Researcher: An arginine that hydrogen-bonds to two neighbouring binder backbone positions marks this site on the SseB protein N-terminal domain-containing protein from unclassified Brevundimonas.

The target is: MKSLVLSVLVWCCFGVAQAQAQSPVAAQWSPEVIEANLAAAIENPAARNAFLTSFLNGKIWVRVEQSTYDAAAARERAGTLEALPMQLFASDINGKSVIFGFTRQELAPAAFGQQVPLLGMTGEQVLRLQNQAGFVLNYNNGPVVIFTPEEIAILLQSIQRAPVTPLPASSPH

The starting 74-residue minibinder is: QKFFYSKVRSLLKELEKLELLGPVELNFEGEGSAQEKKLERLKFLKKPASPEEMKKKIEERFEEVKKALEEEQQ

Folding the sequences together gives this model.
Amino acid sequence: MKSLVLSVLVWCCFGVAQAQAQSPVAAQWSPEVIEANLAAAIENPAARNAFLTSFLNGKIWVRVEQSTYDAAAARERAGTLEALPMQLFASDINGKSVIFGFTRQELAPAAFGQQVPLLGMTGEQVLRLQNQAGFVLNYNNGPVVIFTPEEIAILLQSIQRAPVTPLPASSPH
Amino acid sequence: QKFFYSKVRSLLKELEKLELLGPVELNFEGEGSAQEKKLERLKFLKKPASPEEMKKKIEERFEEVKKALEEEQQ
């Protein structure tokens, strides 16, 4: 009885605290959001644009060569923007290159049967890093999405961005 | 080697600038409805197959899209 009343009051106060707890960038494009949109897009083509939007903006874990992983870690420790050689892991399937990404890090070891080096980047970033390979999301961990090079080109041509908005934190006043 | 470093460094700088921009949106207006229909053929697989079957399905998808685009150009 008293815990039920406390729960109601906490929920009303949490309505305000939930607004404070909203980290809009992280919560909007979470792995849960991407995966839910993917599941909806499989069953309903009308939900496809929501999936593609969340994929392009969300964080995707891309399998890279070990040297790229090591260089990225060294660059992060140094706190610099020095050159980062990007070598993605690619599988050759009958003369066609395929790169691999995952909505969650733990899906990659399950898919490849071993630990593999991963870097986080947006779906847009991974599609722009290469221009000839196909891309497979959640390889061997259903649901799986296959992007051909032709489909990637169409998708990138369809991207728009909001006009640049000045950062509000630069007011010295 | 030097050439390789310069190209990679420049590409990364341009990609990192994308993170400073607002969210990506998709626009299919105008001729974009035809492009949207091409993306309706995006291949989804509910159940993972064996690694061998998965590679076959990926190869089949690449050929399927290639043939469809060649027919549209004719």

Modeller: Every structure and binding verdict here comes from computation, not measurement.

Researcher: The first round substitutes S6I/F62Y in the binder. Ser6 has no steady partner; Phe62 lies against target Lys96, Val98 and Pro149. True or false: this would favor binding.

Modeller: True, as predicted. Tyr62 adds hydrogen bonds to the target backbone at Ser97 and Gly134, while Ile6 pairs backbones with target Leu88 and touches Ala90. Either could explain the gain, and both carry forward.

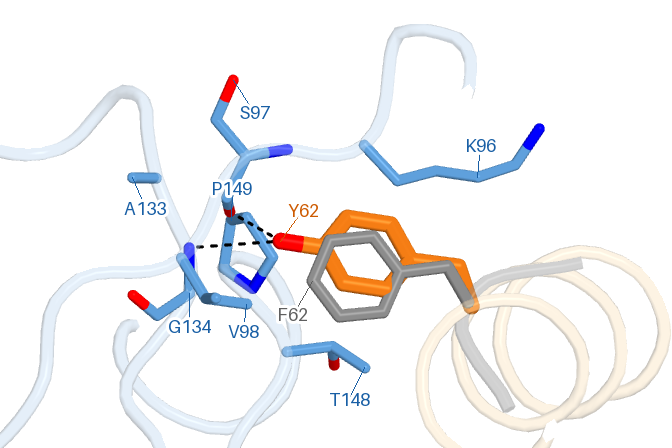
F62Y, with the old side chain gray, the new orange, and target residues including Ser97 and Gly134 blue. In every panel, a dashed line is a polar contact in that particular model; the text follows the consensus of the predictions, so the two can differ.

Researcher: What verdict would you give V24Y/E36K/K57W/Y62F? Val24 touches target Leu56 and Ile159, Glu36 bonds to Asn49, and Lys57 grazes Ile146.

Modeller: Unfavourable; predicted binding falls sharply. Trp57 gains packing, but Tyr24 leaves those hydrophobic partners, and Lys36 and Phe62 lose hydrogen bonds. The losses probably add up.

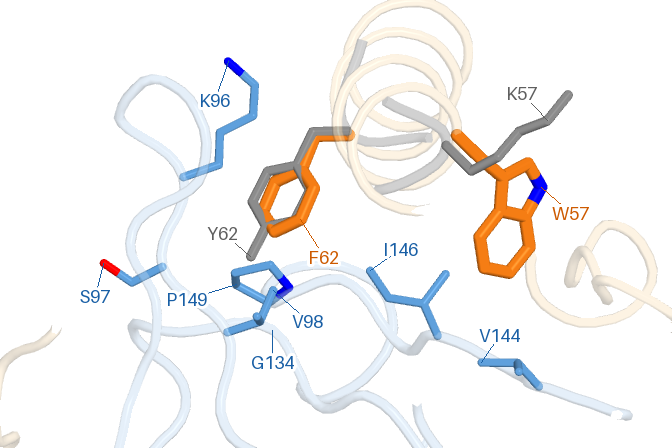
Y62F and K57W near target Ser97, Gly134, Val144 and Ile146.

Researcher: Does K46L/Y62F reduce binding? Lys46 touches target Ile42 and forms a salt bridge with Glu43.

Modeller: Yes, it is predicted to. Both positions keep their packing, but the salt bridge and the hydroxyl's bonds vanish, suggesting that polar contacts matter here.

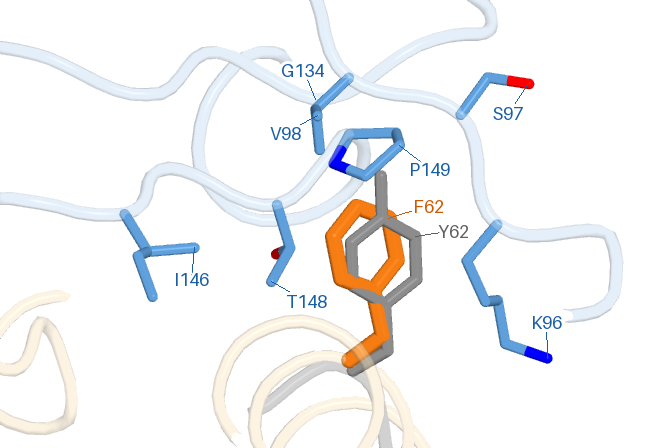
Y62F near target Lys96, Ser97 and Gly134.

Researcher: How does Y5F/S10M/L45V/R61Q fare against the running best? Tyr5 touches target Glu65 and Phe89, Leu45 pairs with Val144, and Arg61 forms a salt bridge with Glu151.

Modeller: It fares better in the prediction, and all four carry forward. Phe5 adds target Leu88; Gln61 hydrogen-bonds to Glu151 and reaches Thr148. Val45 keeps the pairing, and Met10 only grazes the target. Added packing may help, though no substitution is isolated.

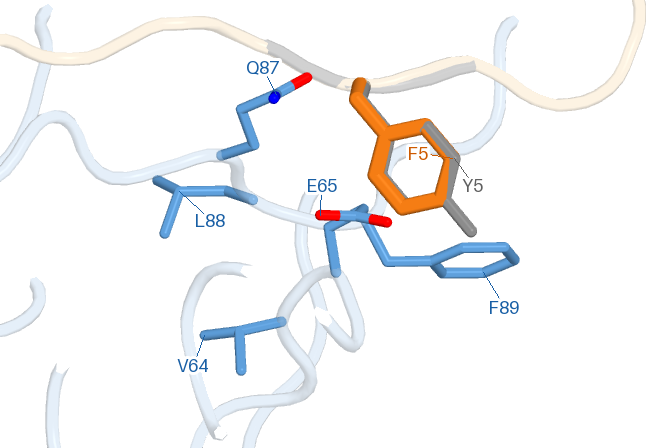
Y5F beside target Glu65, Leu88 and Phe89.

Researcher: Next is F4N/L15E/F44I/L69A. Phe44 sits among target Leu38, Ala41, Ile42, Arg48 and Phe51; Phe4, Leu15 and Leu69 touch target Ala90, Leu129 and Glu150 respectively. True or false: this would favor binding.

Modeller: False; modelled binding weakens. Ile44 loses target Arg48 and Phe51, Asn4 keeps only its backbone bond, and Glu15 and Ala69 have no steady partners. Lost hydrophobic contact is the likely cost.

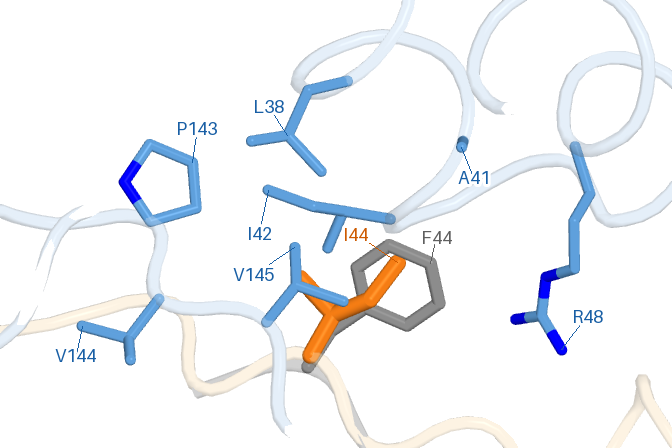
F44I among target Leu38, Ile42 and Arg48.

Researcher: Your verdict on F5E/E19L/E25V/L39M? Phe5 touches target Leu88 and Phe89, Glu19 meets Gln125, Glu25 bonds to Gln160, and Leu39's backbone bonds to Arg48.

Modeller: Unfavourable; computed binding goes down. Glu5 gives up hydrophobic contacts and sits near target Glu65, probably repelling it. Met39 loses the backbone bond, while Leu19 and Val25 keep their partners.

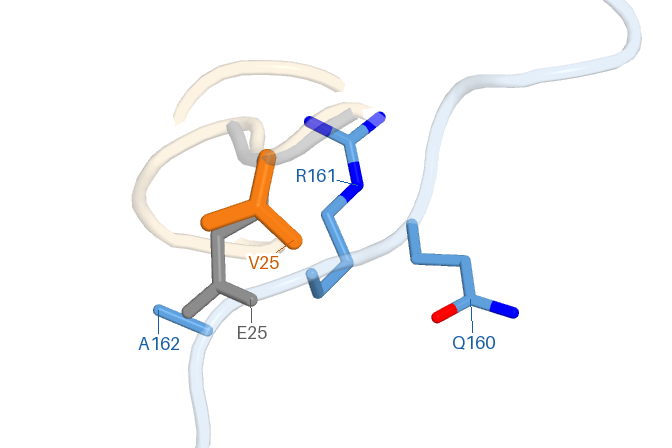
E25V beside target Gln160, Arg161 and Ala162.

Researcher: Does K7I/L11I/V45N/V65Y reduce binding? Lys7 touches target Gln87, and Val65 fits against Thr148, Glu150 and Glu151.

Modeller: Yes, greatly, by prediction. Tyr65 trades target Thr148 and Glu151 for Ile154, perhaps being too bulky, and Ile7 loosens. Ile11 and Asn45 keep their contacts, so the size of the drop is only partly explained.

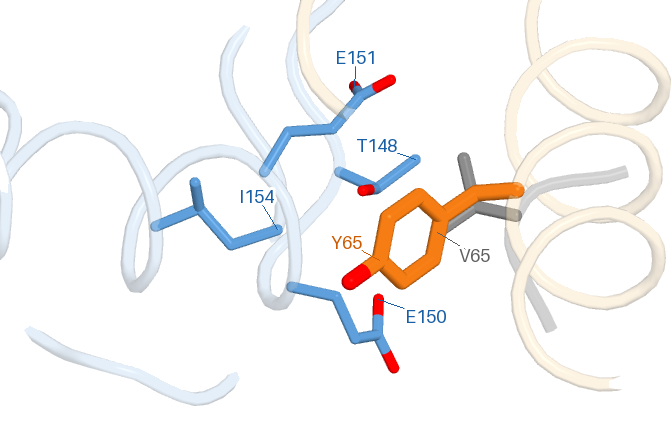
V65Y near target Thr148, Glu150, Glu151 and Ile154.

Researcher: How does K2S/E25T fare? Lys2 and Glu25 pair backbones with target Asp92 and Gln160.

Modeller: About equally in the model, so the running best stays. Thr25 loses a side-chain hydrogen bond, but both pairings survive, suggesting the backbone does the work here.

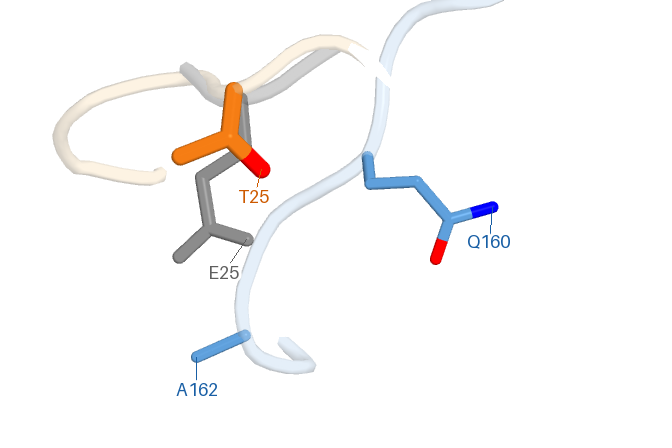
E25T beside target Gln160 and Ala162.

Researcher: True or false: L12I/L69Y would favor binding. Leu12 rests on target Leu84 and Met86, and Leu69 on Glu150.

Modeller: False; predicted binding is essentially unaffected, and neither is kept. Both retain their partners, with Ile12 adding a backbone bond to target Leu84. The replacements apparently cover similar surface.

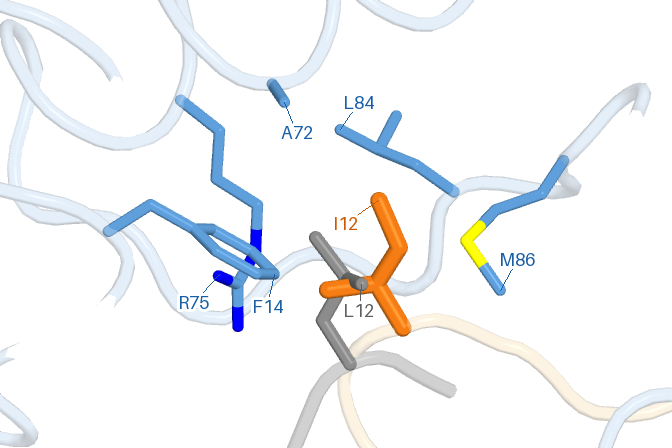
L12I near target Arg75, Leu84 and Met86.

Researcher: What is the verdict on E25K/I58M? Glu25 bonds to target Gln160; Ile58 nestles among target Ile93, Val98, Val136 and Ile146.

Modeller: Neutral; expected binding is flat, and the running best stands. Lys25 keeps the backbone pairing despite the reversed charge. Met58 loses only target Val98, so another hydrophobic chain seems acceptable.

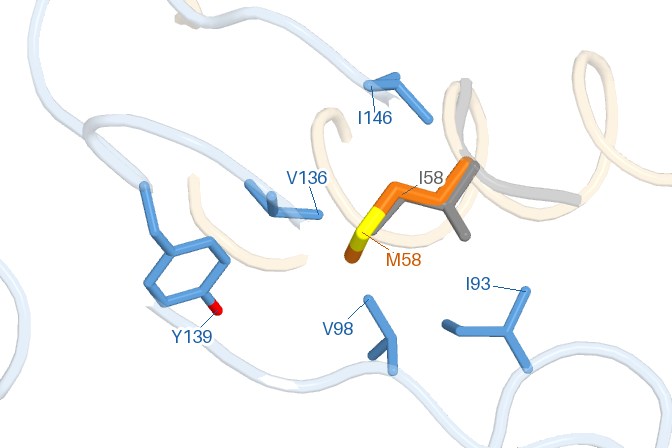
I58M among target Ile93, Val98, Val136 and Ile146.

Researcher: Does Q1K/F4I/V8Y/Q61T reduce binding? Gln1 grazes target Asp92, Phe4 and Val8 pair with target Ala90 and Met86, and Gln61 bonds to Glu151.

Modeller: Yes, modelled binding drops. Ile4 and Tyr8 lose their backbone pairing, as does binder Lys2, suggesting that the first strand loosens. Thr61 also loses its hydrogen bond.

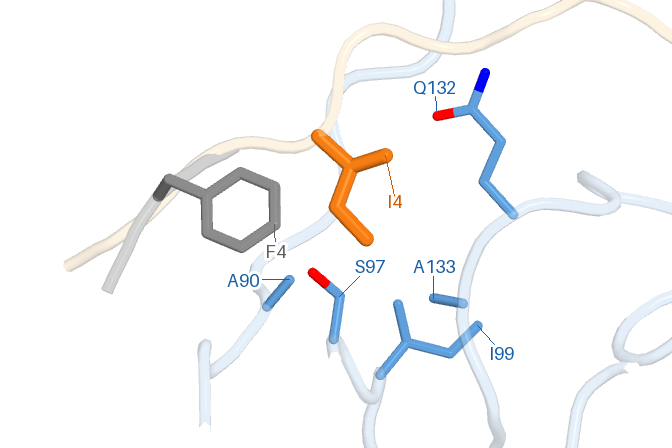
F4I near target Ala90 and Ser97, with the old binder laid onto the new pose.

Researcher: How does I6A/F44V/V65L/L69Y compare? Ile6 touches target Ala90 and Gln130, Phe44 fills its pocket, and Val65 and Leu69 meet target Glu150.

Modeller: It is predicted to fare far worse. Ala6 keeps only its backbone bond, Val44 loses target Ala41, Arg48 and Phe51, and Leu65 loses Glu150, which Tyr69 still touches. The smaller side chains plausibly leave gaps.

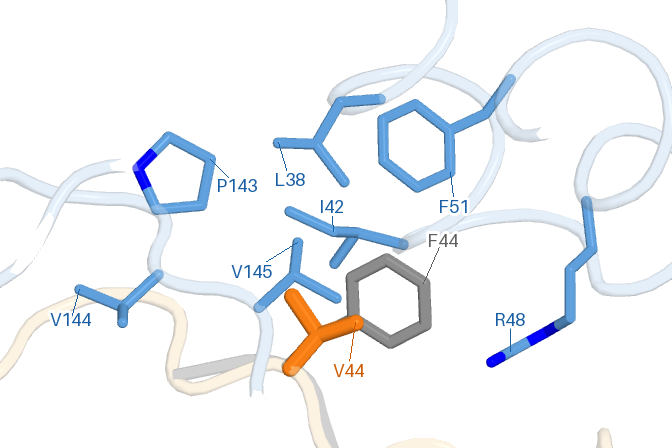
F44V among target Leu38, Ile42 and Phe51.

Researcher: True or false: F4N/K13N/L26T/E36M would favor binding. Leu26 lies against target Leu52, Leu56 and Leu155; Phe4, Lys13 and Glu36 meet target Ala90, Leu81 and Asn49 respectively.

Modeller: False; it is expected to disfavor binding. Thr26 bonds to target Asn49 in place of Glu36 but leaves the leucines, and Asn4 again loses packing. That polar bond probably cannot replace hydrophobic burial.

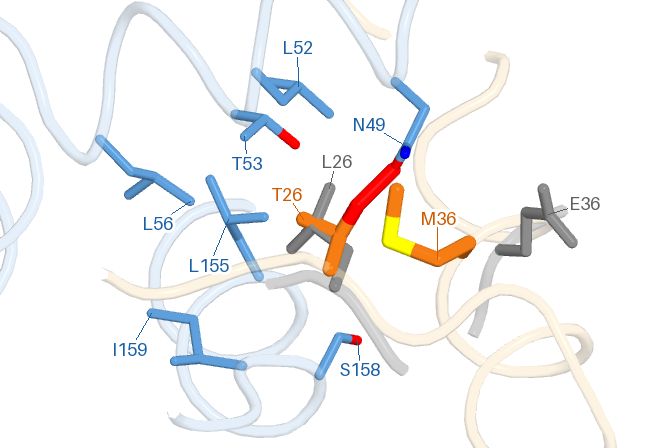
L26T and E36M near target Asn49, Leu52, Leu56 and Ser158.

Researcher: Your verdict on F3S/I6R/F44M/V45A? The old residues meet target Phe89, Ala90, Ile42 and Val144 respectively.

Modeller: Unfavourable; predicted binding declines. Ser3 and Arg6 gain hydrogen bonds to target Ser91 and Ser97, and Ala45 stays paired. However, Arg6 leaves target Ala90 and Met44 leaves Ile42, which may outweigh those gains.

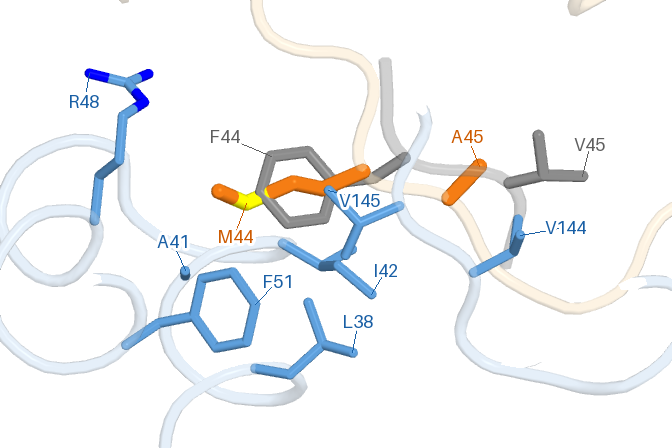
F44M and V45A near target Ile42, Phe51 and Val144.

Researcher: Does L39M/E40Y reduce binding? Both backbones bond to target Arg48, and Leu39 touches target Glu151, Ile154 and Leu155.

Modeller: Yes, computed binding falls. Both backbone bonds disappear, and Met39 retains only target Ile154, so this helix end probably sits less snugly.

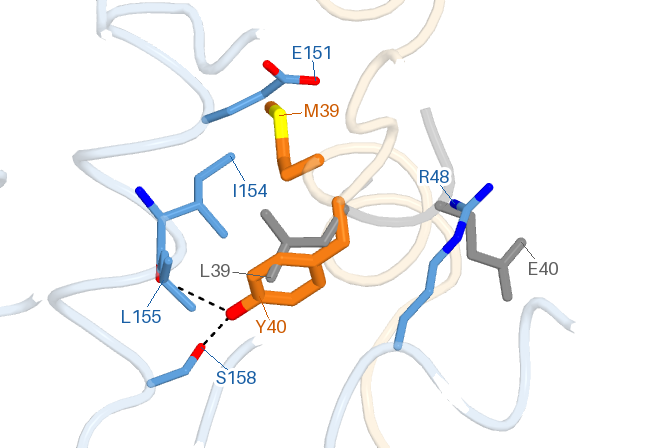
L39M and E40Y near target Arg48, Ile154 and Leu155.

Researcher: Which design is best overall?

Modeller: The one carrying Y5F/S6I/S10M/L45V/R61Q/F62Y, with a confidently modelled interface and far better predicted binding than the start.

Its sequence is: QKFFFIKVRMLLKELEKLELLGPVELNFEGEGSAQEKKLERLKFVKKPASPEEMKKKIEEQYEEVKKALEEEQQ

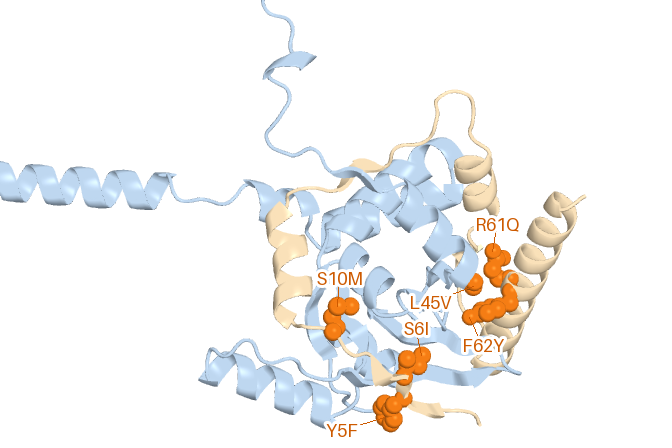
The final complex, target pale blue and binder pale orange, with side chains changed from the start as orange spheres.

Researcher: What does this target want from a binder?

Modeller: The predictions favor backbone pairing along three target stretches: Met86 to Asp92, Val144 to Ile146, and Ser158 to Gln160. Around that frame they favor binder aromatics at Phe4, Phe5 and Phe44, and aliphatic chains at Ile6, Val8, Leu15, Val24, Leu26, Leu39 and Val65. Polar contacts appear useful from Tyr62's hydroxyl to the target backbone, from Lys46 to target Glu43, and from the binder backbone to target Arg48.

Binder positions 2, 12, 25, 58 and 69 tolerate some change. Because substitutions come in groups, individual roles remain inferences, but the predictions argue against shrinking Phe44, making the hydrophobic anchors polar, placing an acid beside target Glu65, or putting tyrosine at Val8, Val24 or Val65.